# Reading a nanobody interface on glutathione S-transferase

Glutathione S-transferase is an enzyme that attaches glutathione to reactive compounds. Our site combines a strand, adjoining loops and nearby helices.

Target sequence, possibly a single domain: MAPKLYGDARSPCVRAVLLTVKALNIDVEYVKMDLGKKEHLTDEYLKLNPRHTVPTLEDNGFVVWDSHAIMIYLASKYGKNNPIYPDDEQKRAVINQMLFFETGDIFSAHRHISYPIIYKGVKQTPVICTEELEKGYKYLDELLALSKFVAGDEMTIADFSIWTTLYNSQIWIPLDAGKYPNLGRWCAILNKLPYKNLNMEGSEEFMSFMKDFLKKQ

Starting nanobody: EVQLVESGGGVVQPGGSLRLSCAASGFTLSDYNMYWYRQAAGIERELIAAISRKGTIKYVDSVKGRFTISRDNSENTMYLQMNSLRAEDTGLYYCARGDPHILGAGNGLGIDSWGQGTLVTVSS

Predicted structure:
Amino acid sequence: MAPKLYGDARSPCVRAVLLTVKALNIDVEYVKMDLGKKEHLTDEYLKLNPRHTVPTLEDNGFVVWDSHAIMIYLASKYGKNNPIYPDDEQKRAVINQMLFFETGDIFSAHRHISYPIIYKGVKQTPVICTEELEKGYKYLDELLALSKFVAGDEMTIADFSIWTTLYNSQIWIPLDAGKYPNLGRWCAILNKLPYKNLNMEGSEEFMSFMKDFLKKQ
Amino acid sequence: EVQLVESGGGVVQPGGSLRLSCAASGFTLSDYNMYWYRQAAGIERELIAAISRKGTIKYVDSVKGRFTISRDNSENTMYLQMNSLRAEDTGLYYCARGDPHILGAGNGLGIDSWGQGTLVTVSS
Repeated sequence: MAPKLYGDARSPCVRAVLLTVKALNIDVEYVKMDLGKKEHLTDEYLKLNPRHTVPTLEDNGFVVWDSHAIMIYLASKYGKNNPIYPDDEQKRAVINQMLFFETGDIFSAHRHISYPIIYKGVKQTPVICTEELEKGYKYLDELLALSKFVAGDEMTIADFSIWTTLYNSQIWIPLDAGKYPNLGRWCAILNKLPYKNLNMEGSEEFMSFMKDFLKKQ
Repeated sequence: EVQLVESGGGVVQPGGSLRLSCAASGFTLSDYNMYWYRQAAGIERELIAAISRKGTIKYVDSVKGRFTISRDNSENTMYLQMNSLRAEDTGLYYCARGDPHILGAGNGLGIDSWGQGTLVTVSS
């Protein structure tokens, strides 16, 4: 049976997995979890993922969560010779390095802005969080001056992870190609993917969702 | 041009049956994941049944045992046989074409084409 992916497309982590699925050209069953309706908090879902997060993957009885672990699992199991996660120790080390950069430097800041707005009624965006995002954008722009993609000359799962989180984060820190020209060039390459709409539509839904919360405050 | 045309809707009494058809043109229906959705007044479209390109069939709990999805590849047509109809089955029924690889697209994710819908009314 095809693996099941539990998610909400407003989550950049979920979209990174969906982009990986498309790049690998593999079949998945997508199980929508409406985070706005708290479907991730049901007793049934907590049996799969006690962290109550999305995404979660179930592959014929094997369950794994965290988008990066899922992307690595899918690429390793199904992606023979696929450059998005190649079978090369040093290339994987660099890809993994950029995945951890995304978690610690980019997604952490994104989450620390977005979760208080969604769950705690906060309307203010902390300056420390927007400064961390700007720092992340700057580091990525400098990296991309020397590299076509975030982990080298080939597009990888690290590009998917960073691209989706940046597209959500632009509601706070614009992806300004004048200020970040290498980041802008990199985005233009990714915007030509035949499945780019998985990221574009999901990020637009996220931004609309966030704007509604900010208006209510 | 991709087109999906539903037919077979109508007015039926509770306990009755209807068979909906979705005629596809501009693509080969069996190369895609295909769906039936329904929309009651004032409510979002809800997935009710799916058939994957590989033939895997899924139903929501409220229709299991009453509805049967099928396809006829020679006629490029998908069907929904609806038995034991109830008042809560009233609504506009849509067929939809989804991504060939992502089955179970909810609320429009991965749906790239919709039909215009056919109305089913269950009333005495």

Numbering runs sequentially along each chain rather than following an antibody scheme. Initially, the binder's CDR2 loop forms salt bridges from Arg53 and Lys54 to target Asp27, and from Lys58 to target Glu29. Its CDR3 loop pairs with the backbone of target Val28 and Tyr30.

Each round edits the best design so far, the parent. All structures and binding changes here are computed predictions rather than measurements.

## 1. Ile102 to Glu

Does changing binder Ile102 to Glu sacrifice binding strength?

Prediction: Yes, modelled strength is sacrificed. In CDR3, Ile102 rests against target Lys22, Val28 and Tyr30. With glutamate, the binder has no reliable placement. Burying a charge among these largely nonpolar surfaces is probably costly, even near a lysine. We keep the parent.

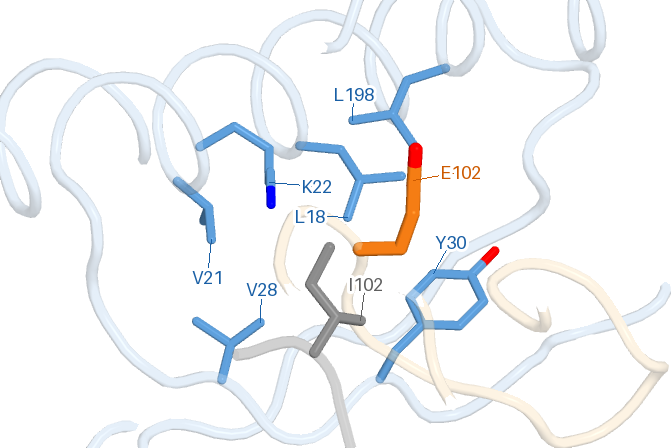
Ile102 to Glu, overlaid on the parent's pose, with the old side chain gray, the new one orange and target residues, including Lys22, Val28 and Tyr30, blue. The close-ups each come from a single predicted structure, whose polar contacts are dashed; the text goes by what most predictions agree on, which may be fewer bonds.

## 2. Lys58 to Tyr and Asp99 to Trp

We need a binder at least as good as the parent. Does Lys58 to Tyr with Asp99 to Trp clear that bar?

Prediction: No, it is expected to fall short. Lys58 in CDR2 and Asp99 in CDR3 form salt bridges with target Glu29 and Lys22, respectively. Neutral aromatics can form neither, and the variant's position becomes uncertain. Either edit could be responsible, and we keep neither.

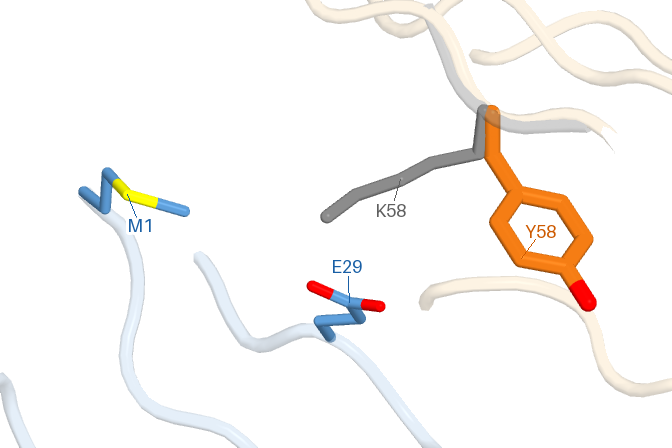
Lys58 to Tyr, overlaid on the parent's pose beside target Met1 and Glu29.

## 3. Leu103 to Phe

Suppose I claim that Leu103 to Phe impairs recognition of the target. True?

Prediction: Not true; computed recognition improves. Both residues make backbone hydrogen bonds from CDR3 to target Val28 and Tyr30. Elsewhere, binder Lys58 now lies against target Glu29, and binder Leu109 against target Leu18. The ring may help settle the loop, though its own unchanged contacts do not explain the gain. Phe103 carries forward.

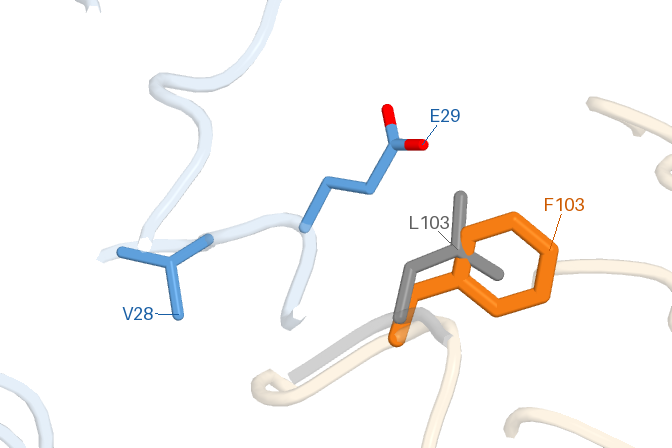
Leu103 to Phe beside target Val28 and Glu29.

## 4. Leu109 to Ser

Does Leu109 to Ser cost us binding strength?

Prediction: No, modelled strength is roughly preserved. Leu109 in CDR3 covers target Ala9, Leu18 and Tyr30, whereas serine only grazes Tyr30. Binder Ile102 also loses target Leu198. However, binder Asn107 gains hydrogen bonds to target Asp8 and the Ala9 backbone, plus packing against Ala9, which may compensate. The parent stays.

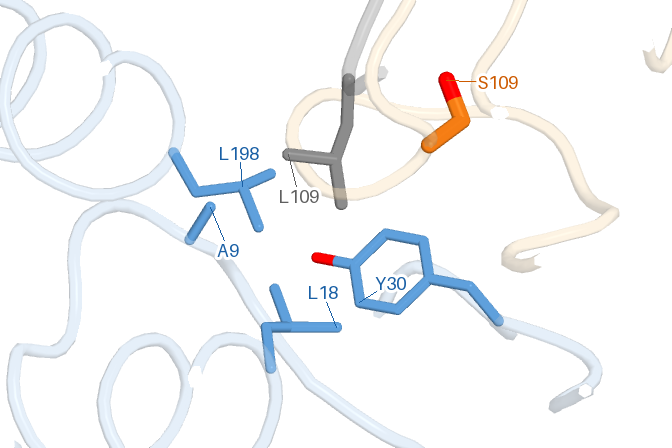
Leu109 to Ser near target Ala9, Leu18, Tyr30 and Leu198.

## 5. Ile102 to Val

Is the Ile102 to Val variant at least as good as the parent?

Prediction: No, its computed binding falls far short. In this parent, Ile102 nestles among target Leu18, Lys22, Val28, Tyr30 and Leu198. Valine is just one carbon smaller, yet no dependable binding arrangement emerges. Together with the glutamate result, this suggests that both nonpolar character and fit matter. We retain isoleucine.

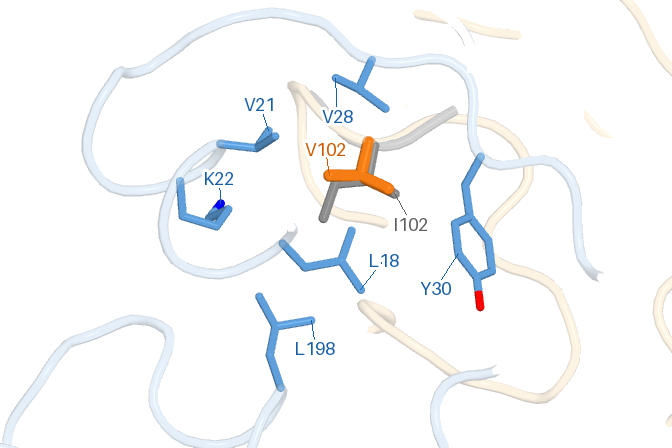
Ile102 to Val among target Leu18, Val21, Lys22, Val28, Tyr30 and Leu198.

## 6. Gly108 to Pro

Consider the statement that Gly108 to Pro impairs recognition. True?

Prediction: Not true; recognition is expected to improve. This CDR3 glycine has no consistent partner, while proline meets target Ala9, Leu18 and Tyr30. Binder Leu109 gains target Lys22 and Leu198, although binder Lys58, Ile102 and Asn107 lose packing against target Glu29, Leu198 and Lys32, respectively. Proline plausibly adds nonpolar surface while stiffening the loop. Pro108 joins the parent.

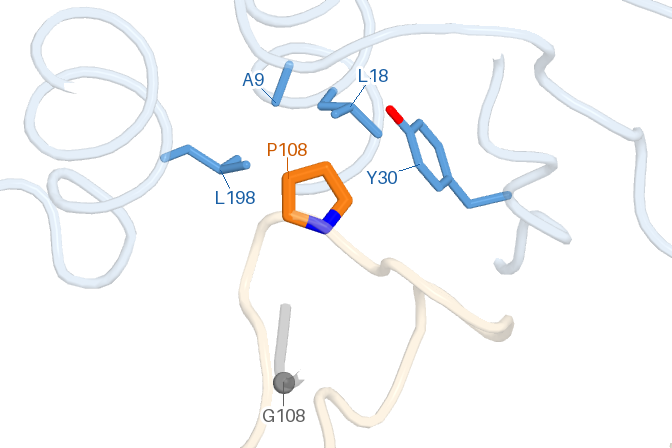
Gly108 to Pro near target Ala9, Leu18 and Tyr30, with the parent overlaid on the new pose.

## 7. Lys54 to Arg and Asn107 to Phe

Do Lys54 to Arg and Asn107 to Phe together sacrifice strength?

Prediction: Yes, modelled strength drops sharply. The CDR2 salt bridge from Lys54 to target Asp27 dwindles to a faint contact, although arginine keeps the charge. In CDR3, Asn107 skims target Tyr30, while phenylalanine merely skims target Glu205. Binder Pro108 loses target Leu18 and Tyr30, and binder Leu109 loses target Lys22. We cannot apportion the blame, and the parent stands.

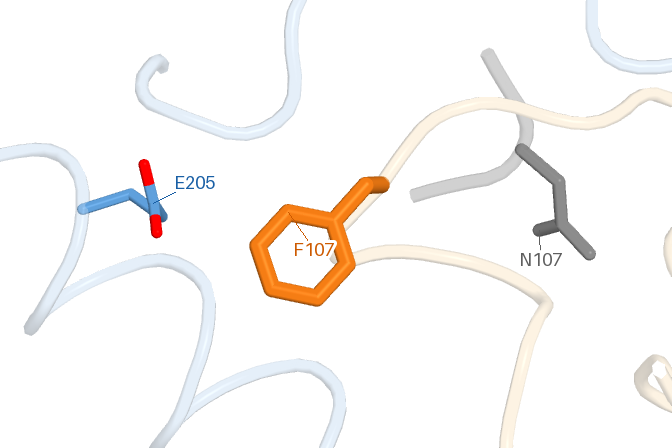
Asn107 to Phe near target Glu205, with the parent overlaid on the new pose.

## 8. Phe103 to Met and Gly106 to Leu

With the parent as our bar, does Phe103 to Met plus Gly106 to Leu clear it?

Prediction: No, it is expected to miss by a wide margin. Phe103 pairs with the target backbone at Val28 and Tyr30, while Gly106 brushes target Tyr30 and Lys32. The variant cannot be placed with confidence. Losing the ring or glycine's flexibility might disturb CDR3. Neither edit survives.

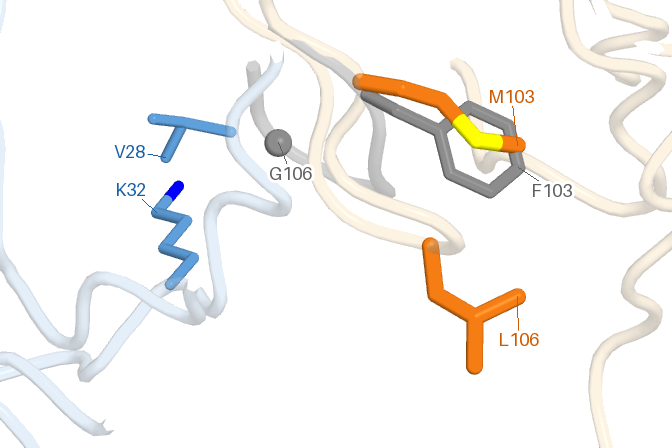
Phe103 to Met and Gly106 to Leu beside target Val28 and Lys32.

## 9. Asn107 to Phe and Leu109 to Gly

Asn107 to Phe combined with Leu109 to Gly would impair recognition. True?

Prediction: Not true; computed recognition improves. Where asparagine hardly reaches target Tyr30, Phe107 settles against it and target Leu18. Leu109 contacts target Lys22 and Leu198, but glycine only grazes target Glu201. Binder Pro108 gains packing against that glutamate, and binder His101 gains a hydrogen bond to target Asn25. Binder Asp99 loses packing against target Lys22, as does binder Ile102 against target Leu18 and Tyr30.

Why does Phe107 sit differently than in round 7? Removing the leucine may make room for the ring, but Lys54 is also intact here. We credit the pair and carry both forward.

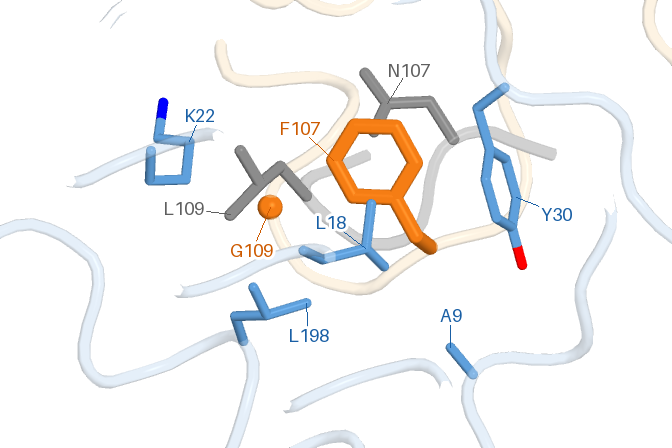
Asn107 to Phe and Leu109 to Gly near target Leu18, Lys22, Tyr30 and Leu198.

## 10. Asp99 to Thr and Gly109 to Tyr

Do we give up strength with Asp99 to Thr and Gly109 to Tyr?

Prediction: Yes, a great deal of modelled strength is lost. Threonine cannot keep Asp99's salt bridge to target Lys22, and tyrosine adds bulk where glycine scarcely meets target Glu201. No trustworthy pose results. Lost charge pairing, crowding or both could contribute. The parent remains.

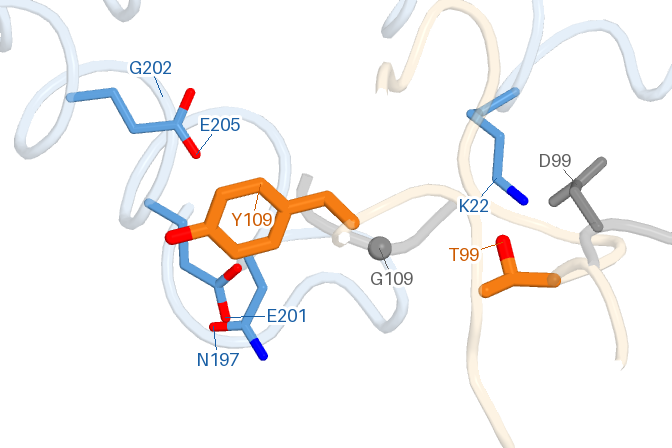
Asp99 to Thr and Gly109 to Tyr, overlaid on the parent's pose near target Lys22 and Glu201.

## 11. Phe107 to Met

Does Phe107 to Met at least match the parent?

Prediction: No, its computed binding falls short. Methionine retains contact with target Leu18 and Tyr30 and adds target Leu198, which binder Pro108 gives up for target Ala9. Binder Asp99 and Ile102 regain packing against target Lys22 and Leu18, respectively. Despite these additions, a rigid, flat ring seems to suit this surface better than a flexible chain. Phe107 stays.

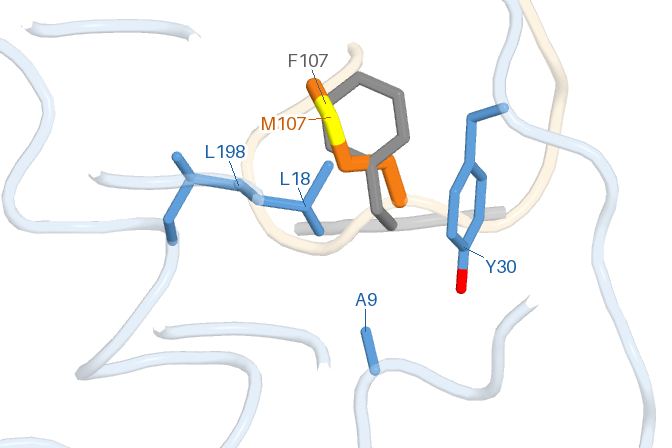
Phe107 to Met among target Ala9, Leu18, Tyr30 and Leu198.

## 12. Phe107 to Leu and Pro108 to Glu

Is it true that Phe107 to Leu with Pro108 to Glu impairs recognition?

Prediction: True, recognition is expected to suffer badly. Leucine keeps phenylalanine's partners, target Leu18 and Tyr30, and adds target Leu198. Proline's packing against target Leu198 and Glu201 gives way to glutamate's marginal contact with Glu201. Binder Gly109 gains a backbone hydrogen bond to that residue, and binder Asp99 and Ile102 regain packing as before. Charge repulsion or the loss of either ring may outweigh these gains. We discard both edits.

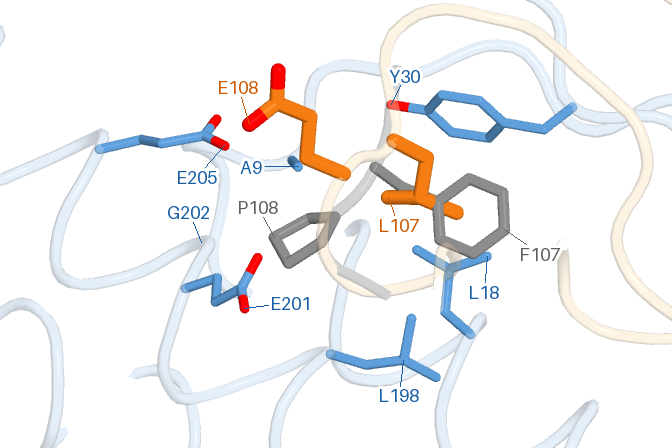
Phe107 to Leu and Pro108 to Glu near target Leu18, Tyr30, Leu198 and Glu201.

## 13. Pro108 to Phe

Does Pro108 to Phe sacrifice binding strength?

Prediction: Yes, modelled strength falls steeply. Proline touches target Leu198 and Glu201, whereas phenylalanine spreads across target Ala9, Arg15, Leu18, Tyr30 and Leu198. Binder Asp99 and Ile102 again recover packing. These contacts do not explain the loss; proline's backbone constraint may be what is missing. We keep Pro108.

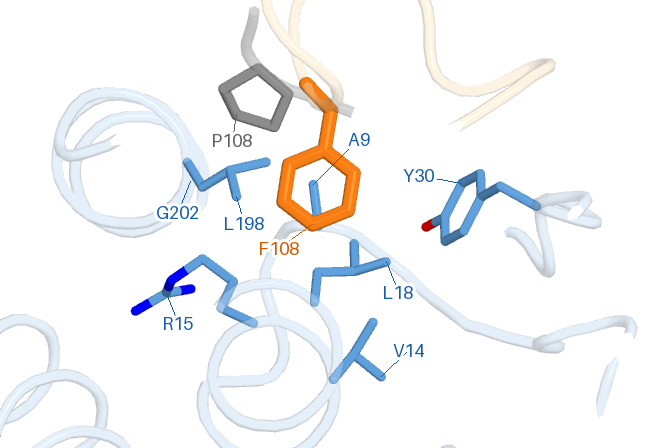
Pro108 to Phe among target Ala9, Arg15, Leu18, Tyr30 and Leu198.

## 14. Pro108 to Lys

We need to equal or beat the parent. Does Pro108 to Lys manage that?

Prediction: No, its expected binding falls far short. Lysine keeps proline's contact with target Glu201 and trades target Leu198 for Glu205, without forming a salt bridge. Binder Asp99 and Ile102 recover packing, but binder Phe107 loses target Leu18, and binder His101 loses its hydrogen bond to target Asn25. Loop shape again seems the likely explanation. The parent is unchanged.

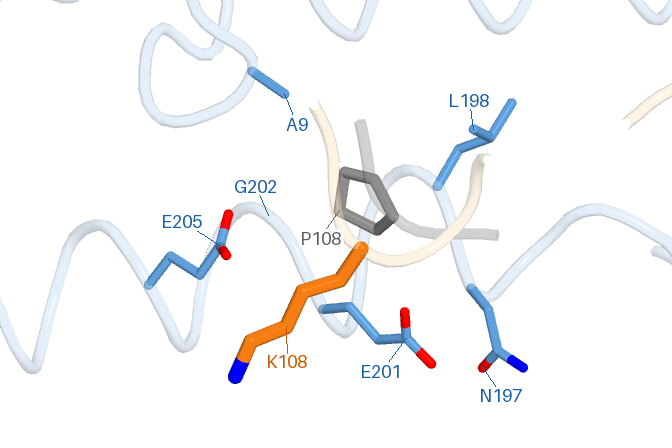
Pro108 to Lys near target Leu198, Glu201 and Glu205.

## What does this target want from a binder?

The best design comes from round 9 and is predicted to bind far better than the start. It carries Leu103 to Phe, Asn107 to Phe, Gly108 to Pro and Leu109 to Gly.

Final nanobody: EVQLVESGGGVVQPGGSLRLSCAASGFTLSDYNMYWYRQAAGIERELIAAISRKGTIKYVDSVKGRFTISRDNSENTMYLQMNSLRAEDTGLYYCARGDPHIFGAGFPGGIDSWGQGTLVTVSS

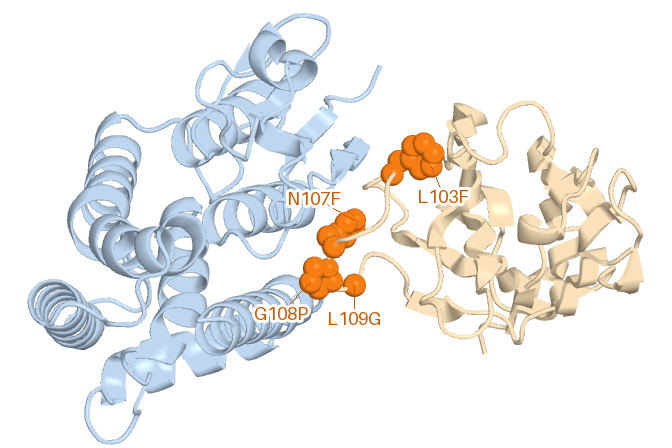
The whole final complex, with the target pale blue, the binder pale orange and side chains that differ from the start as orange spheres.

The predictions favor complementary charges: binder Arg53 and Lys54 facing target Asp27, binder Lys58 facing target Glu29 despite target Lys4 nearby, and binder Asp99 facing target Lys22. No round tests these individually.

At the center, the favored design pairs the backbones of His101 and Phe103 with target Val28 and Tyr30. The histidine also hydrogen bonds to target Asn25 and Asp27, and the phenylalanine rests against target Glu29. The predictions prefer isoleucine at 102 against target Val21 and Lys22, an aromatic ring at 107 against target Leu18 and Tyr30, accompanied by glycine at 109, and proline at 108 against target Leu198 and Glu201.

They disfavor charging or shortening Ile102, replacing Pro108, trading Phe107 for a flexible chain, and the paired edits that disrupt salt bridges. Here, fit and loop shape appear to matter more than simply touching more of the target.